Engineer: The target is ATP synthase mitochondrial F1 complex assembly factor 1, from Chlorellaceae. The two sequences are these.

Target: MALRSLEKRVIEPLISKHGRSFASLAGWSMPSSRNLWDILKREQIEGHDARHIRDIWVEFHADPAKSRVSTVLTAPQYLSFVESANRNPMFLLPVFRGPNAFENFILQVQMPYVLFTSLEDYKLHGDAAQPHLVVTHYSELLESKGLVLVRGDILQPNALDAVSAVSLMSNCHEFYSDRGQKGIFVHAFNHRQTEFDLKRMLDSMGHDTSQLNK
Starting binder: MRFDDLFLSDEEQEIAELRMDALIAANALLRFAAENDGPIPKELLRLIKKLLKAAYGPDYDVEFTPEELEVFREALRREAERLDPIFEQIDRLN

Co-folded model of the target and the binder:
């Protein structure tokens, strides 16, 4: 059963009647079943500065025997990302396997989560497909330390390695936060689908698309 | 490393992950139910509600009226319409 797919736009109308509003599930305001204090001891973190917290977070998630990756966003980086994420629920990003090879992933933004599913699995199973990567944004330290702690859980480690997971996560943040060309691709994908040009996007990322013309 | 001082145990963290798994399962079952016309079967609705209570707590309660279910179905149709031209483009490149 593909239990890890979540469609935020689909959940909103169904929950609003009985307490937690479906509107509160939109974007970054969605209540999460994951909480930073389920990972870190709150009272112990208060005594550490932002640099120390960032270093420990990254080091904790660096174990190659664990199917987890991480990053940290500054407050400006997070706020720029969320502003775009609230308006752009889906996107497509490649993982490059070499100069002439790539695999596409659909990403679904369901803040605080971003779910990444291979295009092949998504076409076969839709939202029922098991995600390859789930990225969680923990904003509990945003006001006090100026940081957002980010964790990526690799659910299919035989199909997606840590380097590729970091690439997907990094490109997601970069494209959504960009006010130039990368941001234009995100907007087109969500709001002007006939103007979205995958070949042009791959070219802009430095990938050789000459074989795709045949 | 001094992770014990700052991080909860693996077991404690796993419990929170199971709550998210319950939410994902409830959503998958609800999408499955939406593929069929009519009301959600009684036993499936009970399971969905149980999973939502596991995700959000025992005091969480929700009913799925026919109106709410149809709003959900319409959202699924709009999603499919949004993606069709993009998938056509992707297929041509592969």
């Amino acid at each position: 059963m593909a239990l890890r797919s979540l469609e935020k736009r689909v959940i909103e109308p169904l929950i609003s009647k009985h307490g937690r509003s479906f509107a509160s599930l939109a974007g970054w305001s969605m209540p999460s079943s994951r909480n930073l204090w389920d990972i870190l001891k709150r009272e112990q973190i208060e005594g550490h500065d932002a640099r120390h917290i960032r270093d420990i977070w990254v080091e904790f998630h660096a174990d190659p025997a664990k199917s987890r990756v991480s990053t940290v966003l500054t407050a400006p980086q997070y706020l720029s990302f969320v502003e775009s994420a609230n308006r752009n629920p889906m996107f497509l990003l490649p993982v490059f396997r070499g100069p002439n090879a790539f695999e596409n992933f659909i990403l679904q933004v369901q803040m605080p989560y971003v779910l990444f599913t291979s295009l092949e699995d998504y076409k076969l199973h839709g939202d029922a497909a098991q995600p390859h990567l789930v990225v969680t944004h923990y904003s509990e330290l945003l006001e006090s330390k100026g940081l957002v702690l980010v964790r990526g859980d690799i659910l299919q480690p035989n199909a997606l390695d840590a380097v590729s997971a970091v690439s997907l996560m990094s490109n997601c943040h970069e494209f959504y936060s960009d006010r130039g060309q990368k941001g234009i691709f995100v907007h087109a994908f969500n709001h002007r689908q006939t103007e979205f040009d995958l070949k042009r996007m791959l070219d802009s990322m430095g990938h050789d698309t000459s074989q795709l013309n045949k | 490393m001094r992770f014990d001082d700052l991080f909860l145990s693996d077991e404690e963290q796993e419990i929170a992950e199971l709550r998210m798994d319950a939410l994902i399962a409830a959503n998958a079952l609800l999408r499955f139910a939406a593929e069929n016309d009519g009301p959600i079967p009684k036993e499936l609705l009970r399971l969905i509600k149980k999973l939502l209570k596991a995700a959000y707590g025992p005091d969480y309660d929700v009913e799925f009226t026919p109106e709410e279910l149809e709003v959900f179905r319409e959202a699924l149709r709009r999603e499919a319409e949004r993606l069709d031209p993009i998938f056509e483009q992707i297929d041509r490149l592969n």

Analyst: The structures and the binding changes we discuss are all a computational model's output, and none of them has been measured.

Engineer: Take the starting binder as the template, meaning the best design so far. Tighter or looser binding after tyrosine in place of Glu79, in the binder's helix 4?

Analyst: Looser, and by a large margin, the model predicts. The template stays. Glu79 only grazes the target's Met90, so little contact is there to lose. The mutant, however, gets no pose the model trusts. Perhaps the bulkier, uncharged tyrosine is poorly accommodated here, but the contacts don't show why.

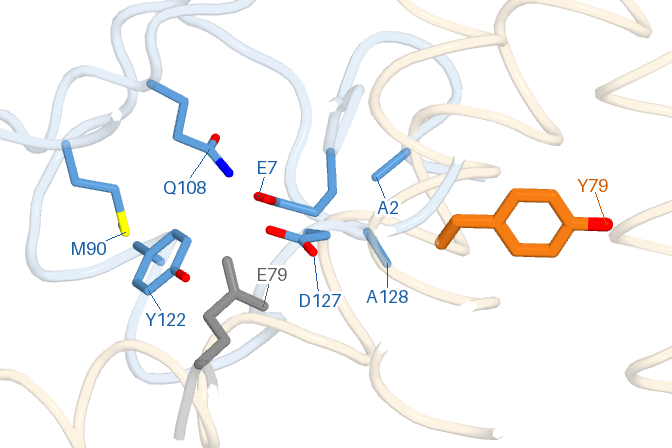
Tyrosine in place of Glu79 (old side chain gray, new one orange), laid onto the earlier design's pose, with target residues including Met90, Tyr122 and Asp127 in blue. Only one of the repeated predictions is pictured each time, with dashes for its possible hydrogen bonds; the text follows the consensus of the predictions, so the two can differ.

Engineer: Would the binder bind better or worse after leucine in place of Phe7, in the loop after helix 1?

Analyst: Much worse, according to the prediction, so the template is unchanged. Phe7 sits against the target's Ile39, Leu40, Trp57 and Phe60, a greasy and partly aromatic patch. With leucine, the model can't place the complex reliably. Leucine is still greasy, so the likely loss is the size and flat aromatic face of phenylalanine.

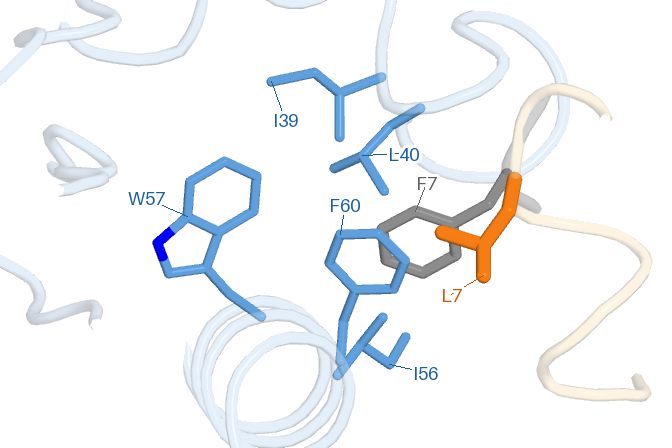
Leucine in place of Phe7, with the target's Ile39, Leu40, Ile56, Trp57 and Phe60.

Engineer: Now a double mutant on the same template: valine in place of Phe3, in helix 1, and arginine in place of Phe7. True or false: it no longer binds the target as well as the template.

Analyst: True; it is predicted to bind far less well, and the template holds. Phe3 normally covers the target's Glu59 and Phe60, next to the patch under Phe7. The mutant has no dependable pose. A charged arginine probably suits that greasy patch badly, though the two swaps came together and their shares can't be separated.

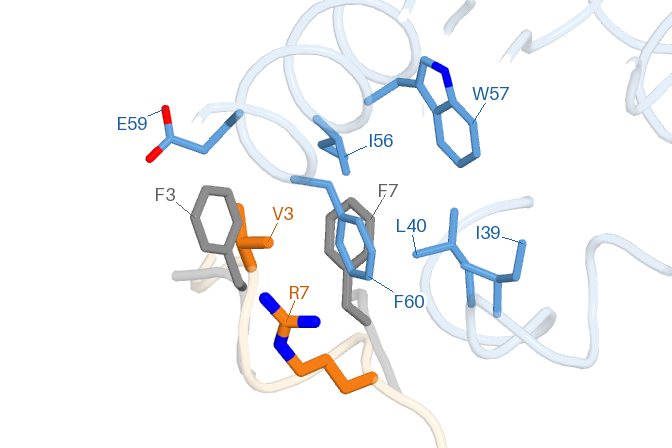
Valine in place of Phe3 and arginine in place of Phe7, with the target's Ile39, Leu40, Ile56, Trp57, Glu59 and Phe60.

Engineer: Is glutamine in place of Arg78, in helix 4, expected to be affinity-enhancing or affinity-reducing?

Analyst: Expected to be neither; it comes out about level, and the template is kept. Arg78 has no lasting contact with the target, and neither does the glutamine. That probably explains why losing the charge costs so little. The pose does move, bringing the binder's Phe3 onto the target's Ile56, and Leu30 and Phe64 onto its Phe22, with no clear net gain.

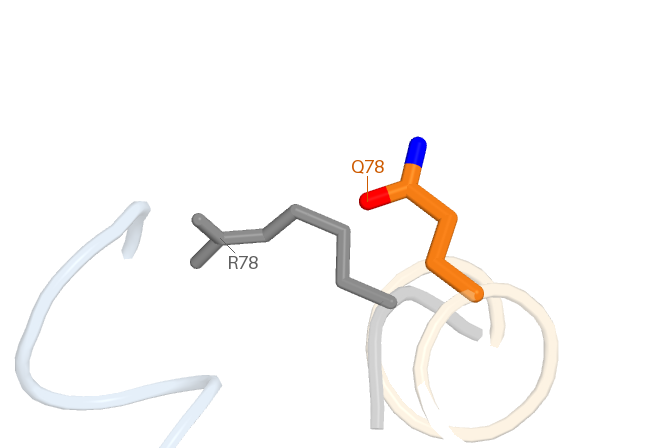
Glutamine in place of Arg78, where no target residue is close enough to be drawn.

Engineer: Next, leucine in place of Met20, in helix 2, together with phenylalanine in place of Ile86, in helix 4. Would this mutant bind the target weaker than the template, or stronger?

Analyst: Probably neither; the prediction is roughly equal binding, so the template carries on. Met20 touches the target's Arg34 and Tyr113, while Leu20 touches Met30 instead. Phe86 keeps Ile86's contacts with Phe189 and Gln193 and adds Phe196. Elsewhere, the binder's Gln13 loses its hydrogen bond to Arg151 and Ile90 leaves Leu92. Gains and losses may simply offset each other.

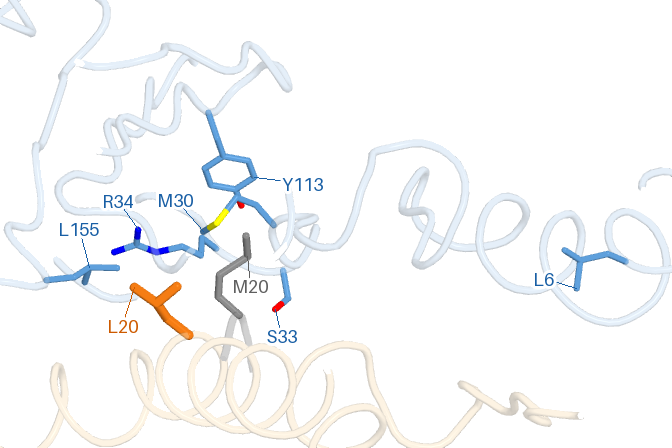
Leucine in place of Met20, with target residues including Met30, Arg34 and Tyr113.

Engineer: Tighter or looser binding after valine in place of Leu6, in helix 1?

Analyst: Tighter, by the model's estimate, so the Val6 mutant becomes the template. The local contacts don't explain it. Leu6 packs against the target's Gln44, Ile45 and Ile56, and Val6 keeps only Ile45. The backbone hydrogen bond with Lys41 survives the swap. The pose shifts, and the binder's Met1 reaches His48 while Phe3 reaches Ile56, which may make up for the smaller side chain.

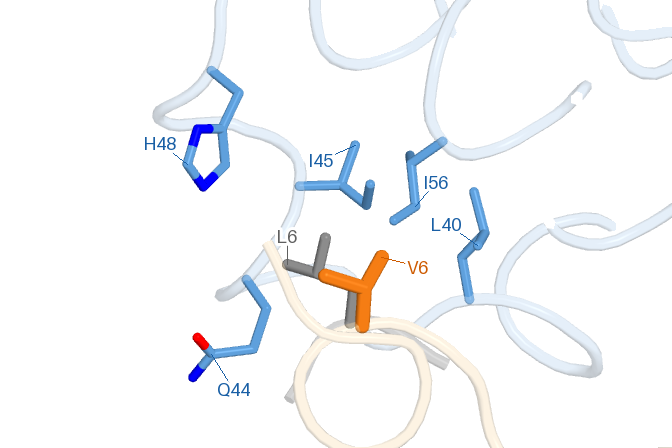
Valine in place of Leu6, with the target's Leu40, Gln44, Ile45, His48 and Ile56.

Engineer: On that Val6 template, would the binder bind better or worse after asparagine in place of Asp4, in helix 1, plus alanine in place of Phe87, in helix 4?

Analyst: Worse, the model suggests, and the template stays with Val6. Position 4 keeps its hydrogen bond to the target's Lys41, since the binder's backbone makes it. Phe87 rests on Leu119 and Lys123, and alanine hardly reaches them. Lost bulk at 87 is a plausible cause, but the pair isn't separated, and the binder's Arg19 also loses its salt bridge with Asp38.

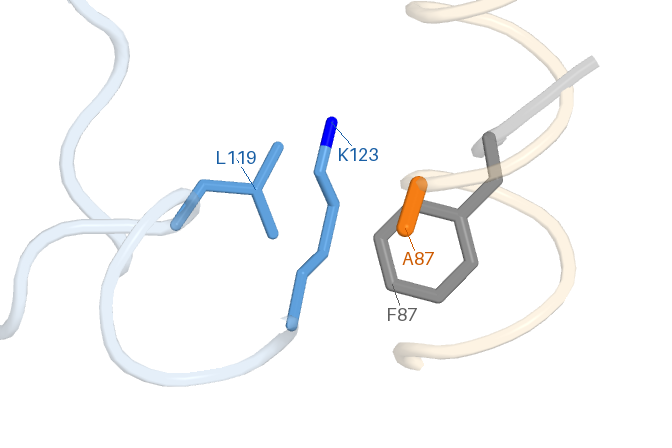
Alanine in place of Phe87, with the target's Leu119 and Lys123.

Engineer: Phenylalanine in place of Ile86 again, this time alone and on the Val6 template. True or false: the mutant no longer binds as well as the template.

Analyst: True; it is predicted to bind less well, so the template doesn't change. Phe86 again holds Phe189 and Gln193 and adds Phe196, so its own contacts look fine. The shifted pose also gives the binder's Arg31 a hydrogen bond to the backbone of Asp127. But Arg19 loses its salt bridge with Asp38, which may be part of the cost.

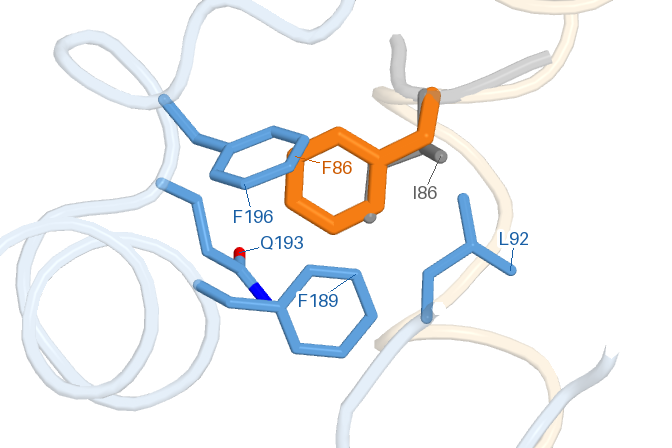
Phenylalanine in place of Ile86, with the target's Leu92, Phe189, Gln193 and Phe196.

Engineer: Is the pair of methionine in place of Ile24, in helix 2, and serine in place of Ala55, in helix 3, expected to be affinity-enhancing or affinity-reducing?

Analyst: Expected to be reducing, so the template survives. Met24 still packs against the target's Pro131, just as Ile24 does. At position 55, the backbone hydrogen bond to Tyr113 disappears and the serine finds no stable partner. That makes position 55 the likelier source of the loss, though the swaps weren't tried apart.

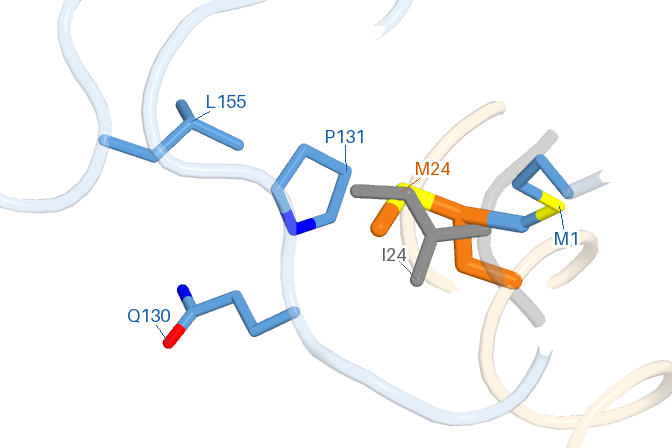
Methionine in place of Ile24, with the target's Met1, Gln130, Pro131 and Leu155.

Engineer: Would the mutant with histidine in place of Arg19, in helix 2, bind the target weaker than the template, or stronger?

Analyst: Weaker, most likely, and the template is retained. Arg19 hydrogen-bonds to the target's Asn35 and forms a salt bridge with Asp38. His19 turns to Pro31 and Ser33, with a hydrogen bond to Ser33. New contacts from the binder's Met20 and Leu23 don't appear to compensate. The probable reason is the lost charge pairing with Asp38.

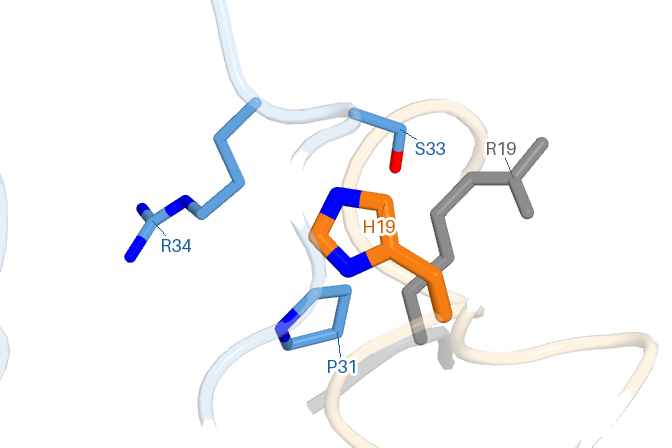
Histidine in place of Arg19, the old binder laid onto the new pose, with the target's Pro31, Ser33 and Arg34.

Engineer: Tighter or looser binding after glutamine in place of Tyr56, in helix 3?

Analyst: Much looser, in the model's view, so the template remains. Tyr56 packs on the target's Pro112 and Tyr113, and its side chain hydrogen-bonds to the backbone of Gln110. The glutamine mutant gives no pose worth relying on. Glutamine can still hydrogen-bond, so the missing aromatic ring is the likelier problem.

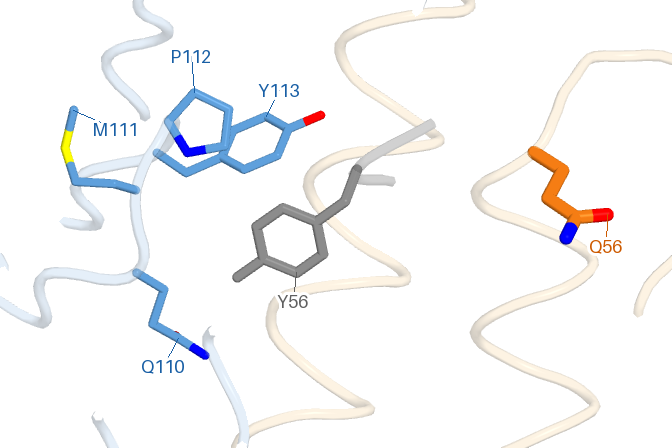
Glutamine in place of Tyr56, laid onto the earlier design's pose, with the target's Gln110, Met111, Pro112 and Tyr113.

Engineer: Would the binder bind better or worse after two gentler swaps, tyrosine in place of Phe3 and isoleucine in place of Leu8, in the loop beside Phe7?

Analyst: Far worse, the prediction says, and the template is untouched. Tyr3 keeps the target's Ile56 and Glu59 but loses Phe60. Ile8 keeps Asp38, Ile39 and its backbone hydrogen bond, but loses Lys41. The damage spreads: the binder's Asp4 loses its hydrogen bond to Lys41, Asp10 its salt bridge with Lys66, and Gln13 its packing on Ile39. This end seems to tolerate even small changes poorly, but neither swap can be blamed alone.

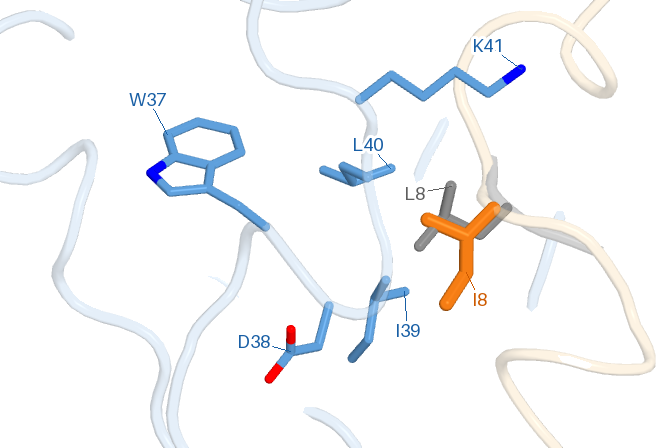
Isoleucine in place of Leu8, with the target's Trp37, Asp38, Ile39, Leu40 and Lys41.

Engineer: Back to position 55, with phenylalanine in place of Ala55 and alanine in place of Arg92, near the end of helix 4. True or false: this mutant no longer binds as well as the template.

Analyst: True; it is predicted to bind far less well, leaving the template in place. Arg92 only brushes the target's Asn213, so its loss looks minor. Phe55 packs on Ser33, and the backbone hydrogen bond to Tyr113 is gone, as it was with serine. The large ring is probably too big for the spot, although this too is a paired result.

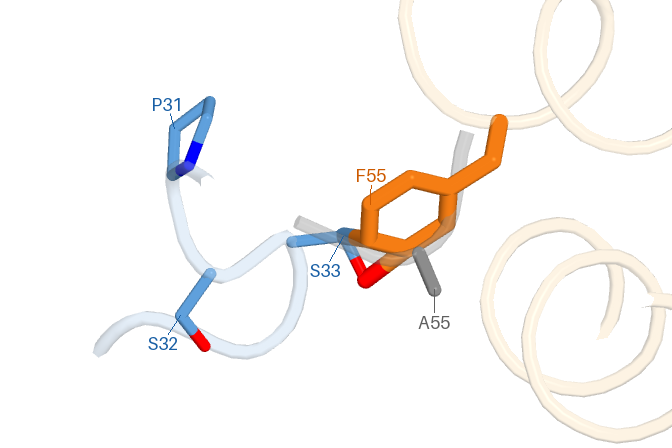
Phenylalanine in place of Ala55, the old binder laid onto the new pose, with the target's Pro31, Ser32 and Ser33.

Engineer: Is lysine in place of Gln13, in helix 2, expected to be affinity-enhancing or affinity-reducing?

Analyst: Expected to be strongly reducing, so the template is still the Val6 design. Gln13 packs on the target's Ile39 and hydrogen-bonds to Arg151. With lysine, the model finds no convincing pose. Lysine's positive charge would probably be repelled by Arg151, where neutral glutamine is welcome.

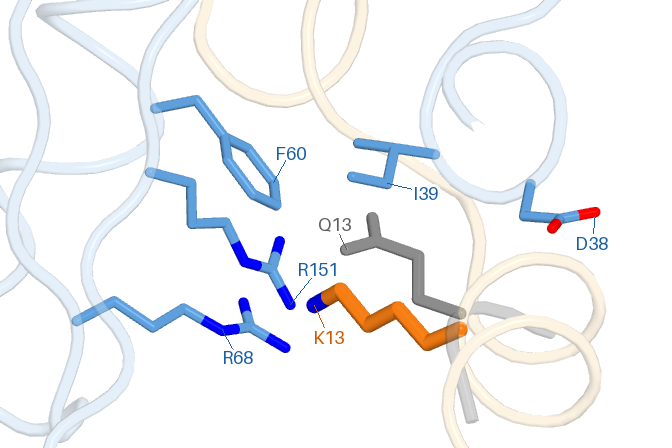
Lysine in place of Gln13, laid onto the earlier design's pose, with the target's Asp38, Ile39, Phe60, Arg68 and Arg151.

Engineer: Now phenylalanine in place of Val6, in helix 1, with tyrosine in place of Arg31, in helix 2. Would this mutant bind the target weaker than the template, or stronger?

Analyst: Much stronger, the model predicts, and this mutant becomes the template. Val6 packs only on Ile45, whereas Phe6 covers Gln44, Ile45, His48 and Ile56 and keeps the backbone hydrogen bond with Lys41. Arg31 has a salt bridge with Asp127. Tyr31 gives that up and packs along the loop from His125 to Ala128. Broader aromatic contact at both sites may explain the gain, but the swaps aren't isolated from each other.

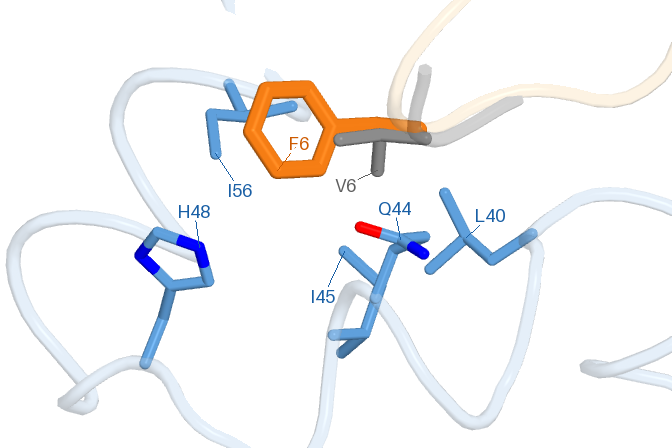
Phenylalanine in place of Val6, with the target's Leu40, Gln44, Ile45, His48 and Ile56.

Engineer: On the new template, tighter or looser binding after asparagine in place of Leu23, in helix 2?

Analyst: Far looser, by prediction, so the template with Phe6 and Tyr31 stands. Leu23 packs on the target's Tyr113 and Leu115, while Asn23 meets Pro31 instead. The binder's Glu17 gains a salt bridge with Arg151, but Asn27 loses its hydrogen bond to Gln110 and Arg19 its packing on Asn35. A polar side chain is probably a poor match for that greasy strand surface.

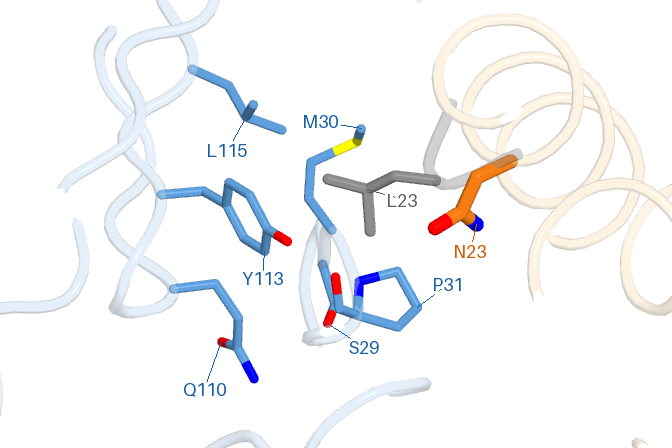
Asparagine in place of Leu23, with the target's Ser29, Met30, Pro31, Gln110, Tyr113 and Leu115.

Engineer: Which design ends up best?

Analyst: The one with Phe6 and Tyr31, its only two differences from the starting binder. It is predicted to bind far better than that start, and the model is confident of its interface.

Final binder: MRFDDFFLSDEEQEIAELRMDALIAANALLYFAAENDGPIPKELLRLIKKLLKAAYGPDYDVEFTPEELEVFREALRREAERLDPIFEQIDRLN

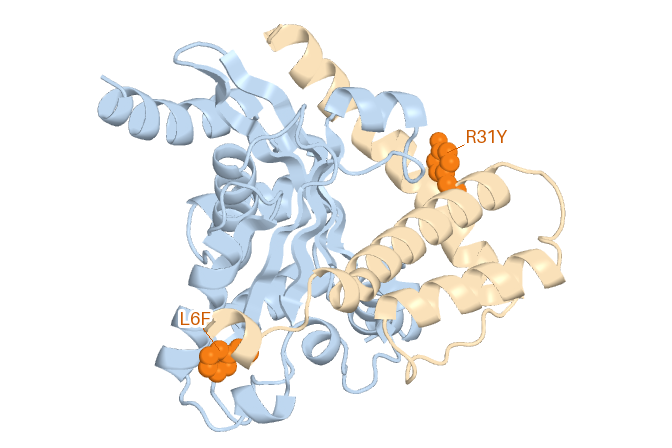
The whole final complex, target pale blue and binder pale orange, with the side chains that differ from the start as orange spheres.

Engineer: So what does this target want from a binder?

Analyst: The predictions favor a greasy, aromatic first stretch. Phe7 belongs on the target's Ile39, Leu40, Trp57 and Phe60, and both leucine and, in a pair, arginine fail there. Phe3 and Leu8 are best left alone, though they were changed only alongside other swaps. Position 6 is less simple: valine beats leucine, yet phenylalanine, arriving with Tyr31, does far better still.

In the middle, the predictions favor Leu23 and Tyr56 against the strand around Tyr113, a small alanine at 55, and neutral Gln13 near Arg151. Arg19 should keep its positive charge for Asp38. Tyr31 looks well suited to the loop around Asp127, with its share of the gain unproven.

On helix 4, they favor bulk at 87, tentatively, and isoleucine at 86, where phenylalanine is neutral in one pairing and worse alone. Position 78 seems free to vary, but tyrosine at 79 is one to avoid. Above all, avoid polar or charged side chains on the greasy patches, and added positive charge beside Arg151.